# Nanobody substitutions against an NFACT RNA-binding domain-containing protein

The target is a eukaryotic NFACT RNA-binding domain-containing protein, possibly a single domain of it.

Target sequence: MVFYFKARPEDGDYTIFMGIDKHENEELIKYGFPEDIWFHVDKMSSAHVYLRLPKGRTIEDIPEGVLEDCAQLVKANSIQGNKVNDVDVVYTPWQNLKKTASMDVGQVGFHNPRMVRTVKVEKRINDIINQLNRTKVERQPDLKGAFIILVLKLCPPPPLCFPSLLTFSLTSF

Starting nanobody, numbered sequentially along its chain: QVQLVESGGGLVQPGRSLRLSCAASGYKVSRGYTAWYRQAPGKQRELVASIDYNGNLEYADSVKGRFTISRDNGKNTVYLQMNSLKPEDTAVYYCNVDGESYWGQGTQVTVSS

Co-folded model of the target and the binder:
Amino acid sequence: MVFYFKARPEDGDYTIFMGIDKHENEELIKYGFPEDIWFHVDKMSSAHVYLRLPKGRTIEDIPEGVLEDCAQLVKANSIQGNKVNDVDVVYTPWQNLKKTASMDVGQVGFHNPRMVRTVKVEKRINDIINQLNRTKVERQPDLKGAFIILVLKLCPPPPLCFPSLLTFSLTSF
Amino acid sequence: QVQLVESGGGLVQPGRSLRLSCAASGYKVSRGYTAWYRQAPGKQRELVASIDYNGNLEYADSVKGRFTISRDNGKNTVYLQMNSLKPEDTAVYYCNVDGESYWGQGTQVTVSS
């Protein structure tokens, strides 16, 4: 199971997701998408946060507000990172992550360290974290680019509206 | 779109100094790998100096102690300060960011009496 978030809506419709534990992080490392950007607090144990870019967008296209949302989220969800100010958050395309058989669970390297980037987070910004948490849902990750639907209930438009249902779906039929 | 524009090359006498600049757009030099490479006539392009994503510096052995890579984040610009220039430093100097992803057009440095 994976936590899903929406970045600030003024910068577009960007989905952020995070493994629930180190074992789920292993699945996300293994089954990522080319458009996924991985985020981690540098030089310490950290949550693994991913930004899913729209197809055709690259790491150069990340809006500054979305980048800030991702960096804040990974800091806030890292045990040591949440306790300290002035951390560096590293980020790189999922394809640049290197996982070998000798690495421990949750450990990653890079195929090309020269394609890794950093952004500094001076302090936790609670307004950002609170807005992200309002969008938080837990669902099964889509491991093969197919469909995984975890129903958040949103009421459909009248007249067929029943109690509110939130539905997230990926269609690949 | 990432663009890199080098400047500051020229003809100088041995023992003099030059400062190369690389102005970047579409890539924040504070956030990633930045480097200077050079290519002399008839030779392969070689790394001169780099700053990695951690801020660690790397220099070619032939330039250690004479060249300094730095960056100005406010101007989004990478510099190469080249002191005690030798004729062997004659080359086209290229700015590079993000591994081998993006290159400038190069600036000529000629060290000659």

All structures here are predicted, and the effects on binding are computed from those models rather than measured.

## R31S and Y33R

The CDR1 double mutant R31S/Y33R is predicted to bind much more weakly than the starting design, which remains the parent. In the parent, binder R31 forms a salt bridge with target E64 and meets target T118 through both packing and a backbone hydrogen bond, while binder Y33 rests against target R114. The mutant cannot be placed reliably. Serine cannot make that salt bridge, and the new arginine may repel R114, so either substitution could be responsible.

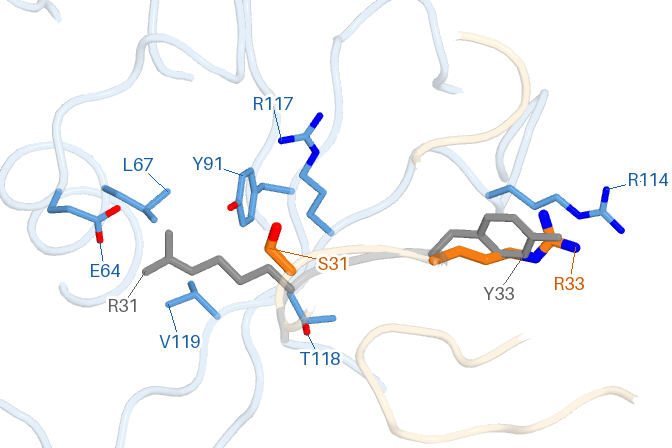
R31S and Y33R are overlaid on the parent's pose, with old side chains gray, new ones orange and target residues, including E64, R114 and T118, blue. Each close-up shows one of several predicted models, with close polar atoms joined by dashes; the description keeps to bonds found in a majority of the models.

## N54D

N54D, in CDR2, greatly weakens predicted binding and is dropped. Binder N54 only grazes the target loop residues D42 and K43, yet the mutant has no dependable binding mode. A plausible cause is repulsion between the new carboxylate and D42.

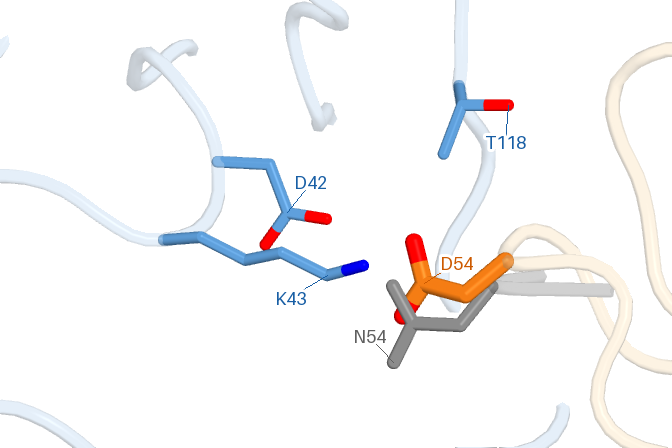
N54D is overlaid on the parent's pose near target D42, K43 and T118.

## R31M and D98W

With R31M in CDR1 and D98W in CDR3, the nanobody is predicted to bind far more weakly, and neither is kept. The pair removes two salt bridges, from binder R31 to target E64 and from binder D98 to target R117, and no convincing complex emerges. Hydrophobic side chains probably suit these charged partners poorly, though the two effects cannot be separated.

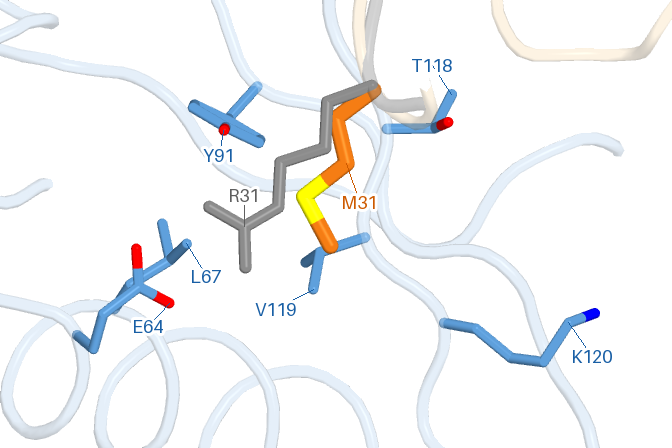
R31M is shown on the parent's pose with target E64, Y91 and T118.

## D98M

D98M alone is predicted to bind much more weakly, so the parent stands. Binder D98 pairs with target R117 but also lies near the like-charged target E60. Methionine removes both the attraction and the repulsion, and the mutant's placement becomes uncertain. This suggests that a polar partner for R117 matters more than relief from E60.

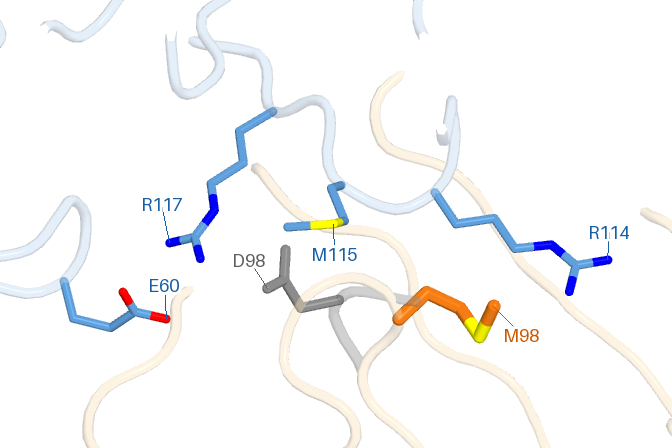
D98M is superimposed on the parent's pose among target E60, M115 and R117.

## G32D

Predicted binding is far weaker with the CDR1 substitution G32D, which is discarded. Binder G32 makes only marginal contact with target V116 and R117, and the mutant gives no trustworthy pose. Aspartate might in principle pair with R117, but the site may lack room for a side chain or depend on glycine's backbone freedom.

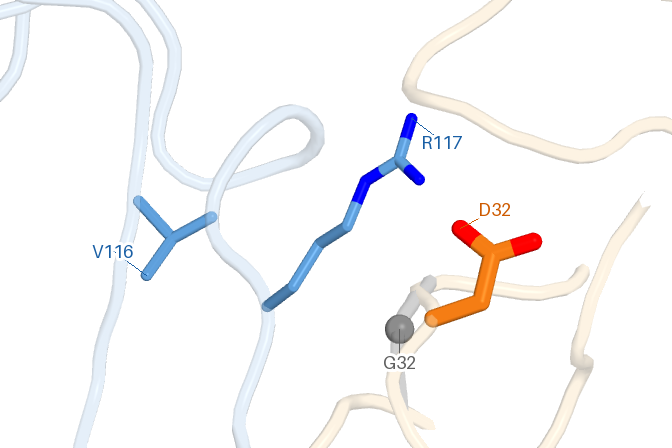
G32D is laid onto the parent's pose beside target V116 and R117.

## D98N

The D98N mutant is predicted to bind more tightly and becomes the parent. Binder N98 exchanges the salt bridge to target R117 for a hydrogen bond, packs against target M115 and no longer puts a negative charge near target E60. Elsewhere, binder Y53 gains a backbone hydrogen bond to target T118. Unlike methionine, asparagine seems to relieve the repulsion while preserving aspartate's shape and a polar link to R117.

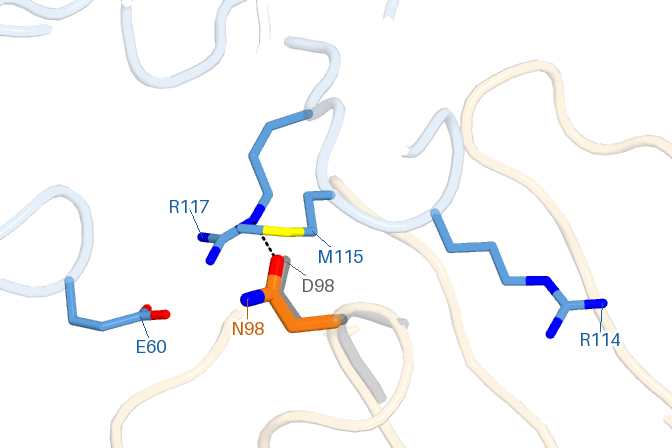
D98N is shown with target E60, M115 and R117.

## Y53F and N54H

Together, the CDR2 substitutions Y53F and N54H make predicted binding much weaker, and both are dropped. Binder F53 keeps the tyrosine's packing against target V90, P113 and V116 and its backbone hydrogen bond to target T118, and adds packing on T118. Binder H54 turns a glancing contact into a hydrogen bond with target D42 and packing against target K43. These apparently richer contacts do not explain the loss.

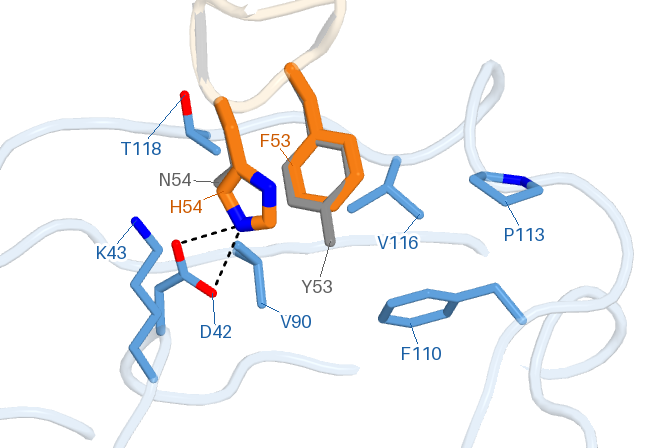
Y53F and N54H appear with target D42, K43, V90, V116 and T118.

## Y33F

Y33F leaves predicted binding about the same, and the parent keeps its tyrosine. Either ring at binder position 33 lies against target R114, so the hydroxyl appears to contribute little.

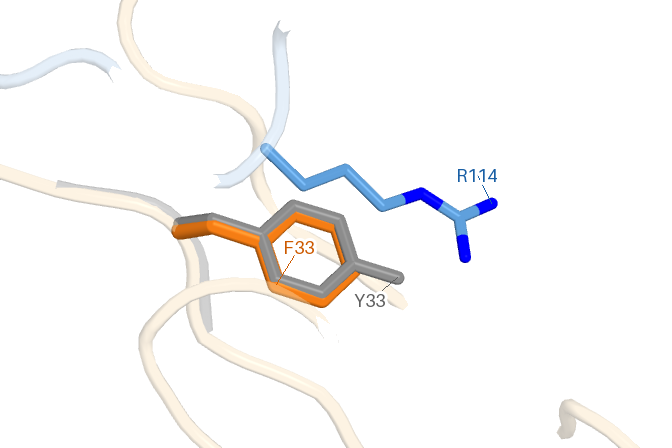
Y33F is shown beside target R114.

## R31H

The R31H mutant is predicted to bind more weakly and is set aside. Binder H31 retains the packing and backbone hydrogen bond with target T118, and adds a hydrogen bond to target Y91 and contact with target V119. It loses the salt bridge to target E64, which binder K28 takes up. The new contacts apparently do not make up for arginine's long, charged side chain.

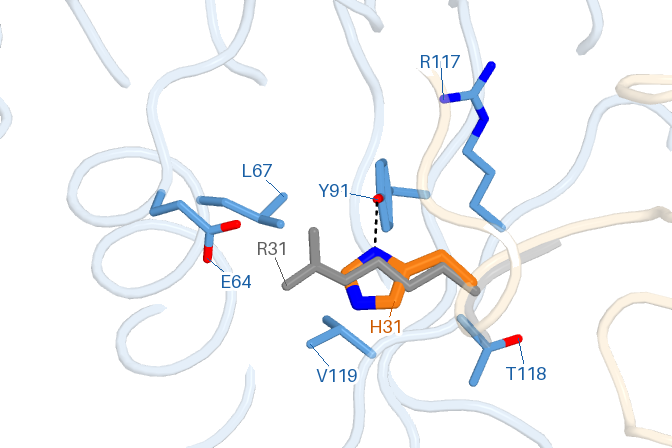
R31H is shown among target E64, Y91, T118 and V119.

## N54S and N98S

Combining N54S with N98S gives weaker predicted binding, leaving the parent in place. Binder S54, like asparagine, only skims target D42 and K43. Binder S98 still hydrogen-bonds to target R117 but no longer packs against target M115. That lost packing is a reasonable explanation, although this mutant does not isolate it.

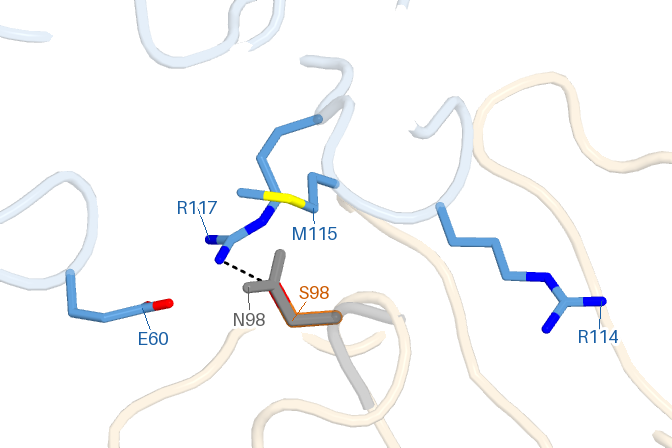
N98S appears with target E60, M115 and R117.

## Y33F and N54S

The Y33F/N54S mutant is predicted to bind more tightly, and both substitutions join D98N in the new parent. Binder F33 still lies against target R114, and binder S54 stays at the fringe of target D42 and K43, so the contacts do not account for the gain. Because Y33F alone makes little difference, the benefit seems to come from S54, at least in the presence of F33.

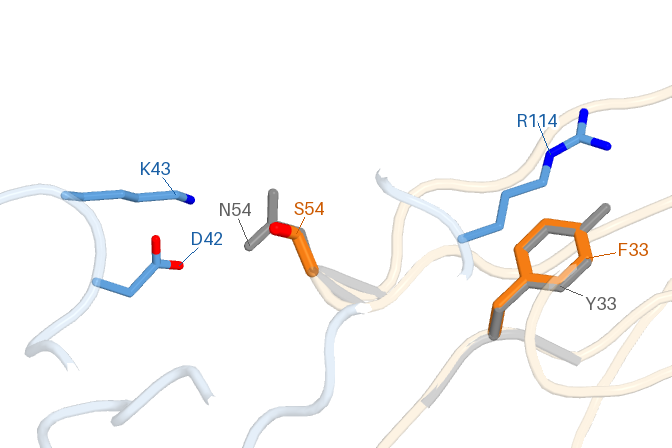
Y33F and N54S are shown with target D42, K43 and R114.

## N98D and G99F

Reverting N98D while adding G99F in CDR3 weakens predicted binding sharply, and the parent is retained. In the parent, binder N98 contacts target M115 and R117, and binder G99 makes a backbone-to-backbone hydrogen bond with target R114. The mutant has no reliable pose. Aspartate restores the charge near target E60, and a bulky ring at position 99 may keep the two backbones apart.

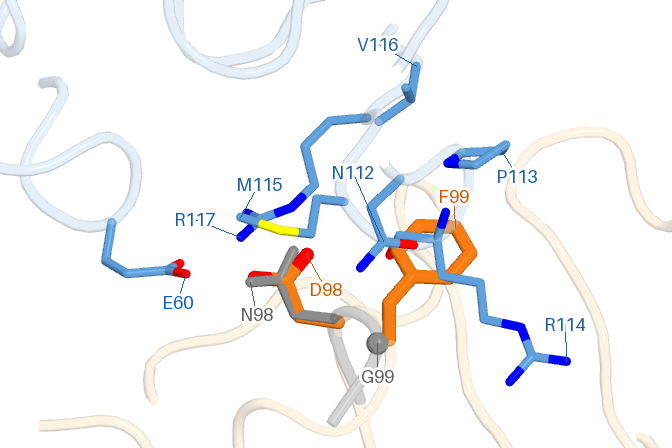
N98D and G99F are overlaid on the parent's pose near target E60, R114, M115 and R117.

## Y53F and N98T

The mutant carrying Y53F and N98T is predicted to bind far more weakly and is not kept. Binder Y53 normally covers target V90 and V116, while binder N98 engages target M115 and R117. The mutant's position is too uncertain to assign contacts. Branched threonine may fit poorly, but Y53F has now appeared in two large losses, so the tyrosine hydroxyl may also matter.

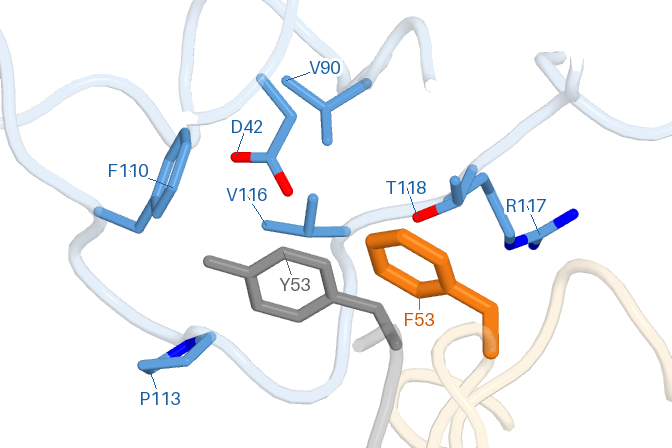
Y53F is laid onto the parent's pose with target V90, V116 and T118.

## G32R and Y102Q

Much weaker binding is predicted for G32R in CDR1 with Y102Q in CDR3, so the parent is unchanged. Binder G32 lightly touches target V116 and R117, and binder Y102 both packs against and hydrogen-bonds to target E60. No credible complex is obtained for the mutant. Arginine could crowd the glycine site or repel R117, while glutamine gives up the aromatic surface against E60.

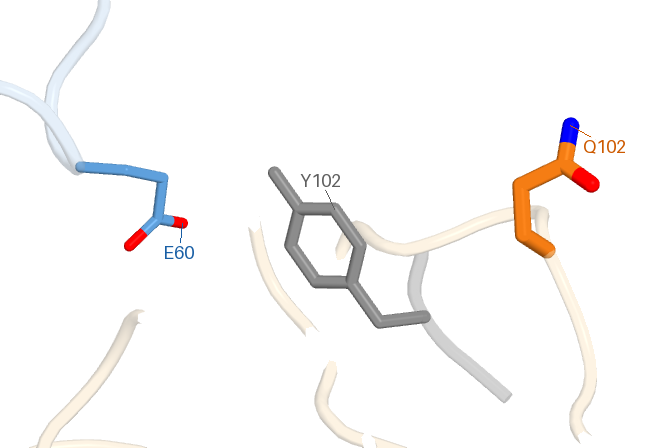
Y102Q is superimposed on the parent's pose beside target E60.

## R31H and F33Y

R31H with the reversion F33Y is predicted to bind more weakly, and neither is carried forward. Binder H31 again loses the salt bridge to target E64, instead hydrogen-bonding to target Y91 and packing against target R117, T118 and V119. Its backbone bond to T118 persists, as does the contact of binder position 33 with target R114. The earlier single mutants point to R31H as the likelier cause.

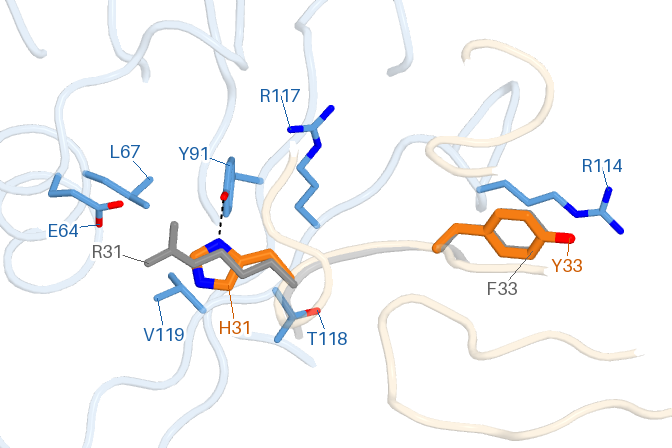
R31H and F33Y are shown with target E64, Y91, R114 and T118.

## F33M and Y102E

Predicted binding falls steeply with F33M and Y102E, and both are discarded. The pair removes the binder rings that rest on target R114 and E60, respectively, and the mutant cannot be positioned with confidence. Methionine lacks a flat face for the arginine, and glutamate would bring a like charge toward E60; either could contribute.

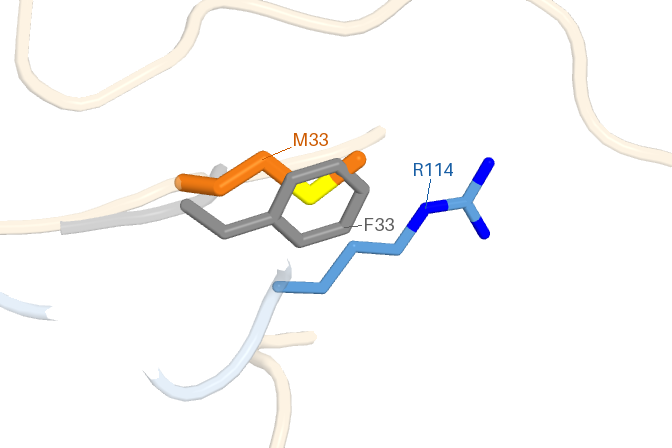
F33M is overlaid on the parent's pose next to target R114.

## R31K and S54P

The R31K/S54P mutant is predicted to bind much more weakly, so the parent stays. Binder R31 pairs with target E64 and binder S54 brushes target D42 and K43, but the mutant offers no dependable pose for comparison. Lysine keeps the charge without arginine's reach or hydrogen-bonding geometry, and proline may distort CDR2. Whether lysine alone is tolerated remains open.

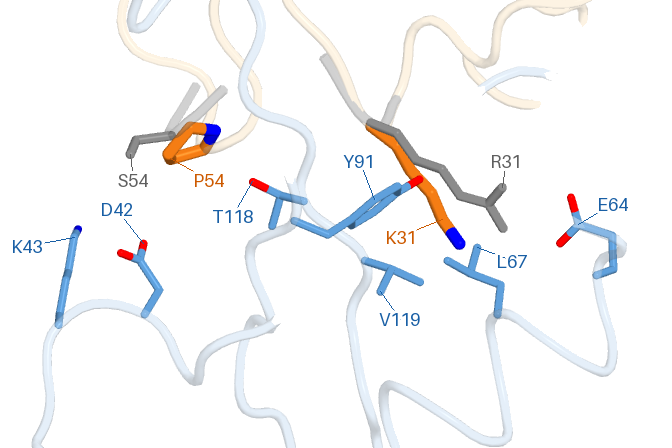
R31K and S54P are shown on the parent's pose with target D42, K43, E64 and T118.

## G26R and S54R

With G26R in CDR1 and S54R in CDR2, the nanobody is predicted to bind more tightly, and both are kept. Two positions that scarcely reach the target now form salt bridges: binder R26 with target D61, and binder R54 with target D42. R54 also packs against target K43 despite their like charges, while binder Y102 loses its hydrogen bond to target E60. The new charge pairs probably outweigh these costs, though neither arginine can be credited alone.

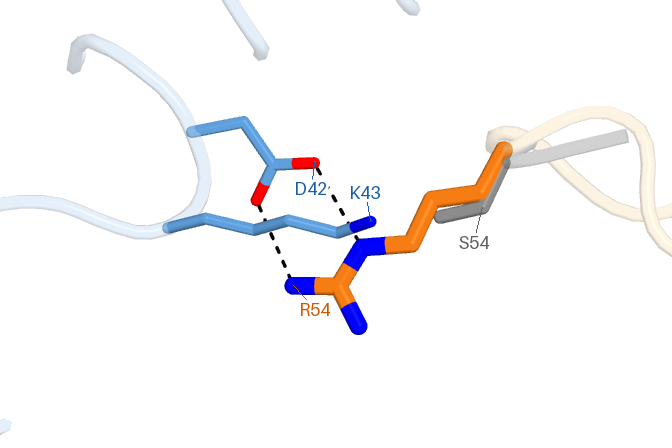
S54R is shown with target D42 and K43.

## The final design: G26R, Y33F, N54R and D98N

This last mutant is the best design overall and is predicted to bind far more tightly than the starting nanobody, with a confidently modelled interface.

Final sequence: QVQLVESGGGLVQPGRSLRLSCAASRYKVSRGFTAWYRQAPGKQRELVASIDYRGNLEYADSVKGRFTISRDNGKNTVYLQMNSLKPEDTAVYYCNVNGESYWGQGTQVTVSS

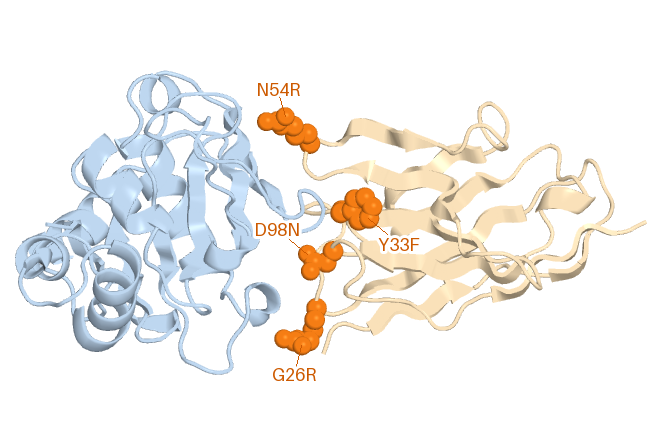
The whole final complex is shown with the target pale blue, the binder pale orange and the side chains from G26R, Y33F, N54R and D98N as orange spheres.

## What the target wants from a binder

The modelled interface centres on target R114 to T118. Along this stretch, the predictions favor an aromatic ring at binder position 33 against R114, a neutral amide at 98 for M115 and R117, and retention of G99, whose backbone bonds to R114. They also favor keeping binder Y53 over target V90, P113 and V116, and arginine at 31 to link target T118 and E64. Binder V2, Y27 and Y37 contact target E60, R117 and R114, respectively, but are not varied.

Around this core, the predictions favor arginines at binder positions 26 and 54, tested only together, to reach target D61 and D42. They disfavor aspartate at binder positions 32, 54 and 98, methionine at 98 and histidine at 31. Bulky replacements for binder G32 or G99, nonaromatic residues at 33 or 102, phenylalanine at 53, and proline or histidine at 54 also look unfavorable, although that evidence comes only from double mutants.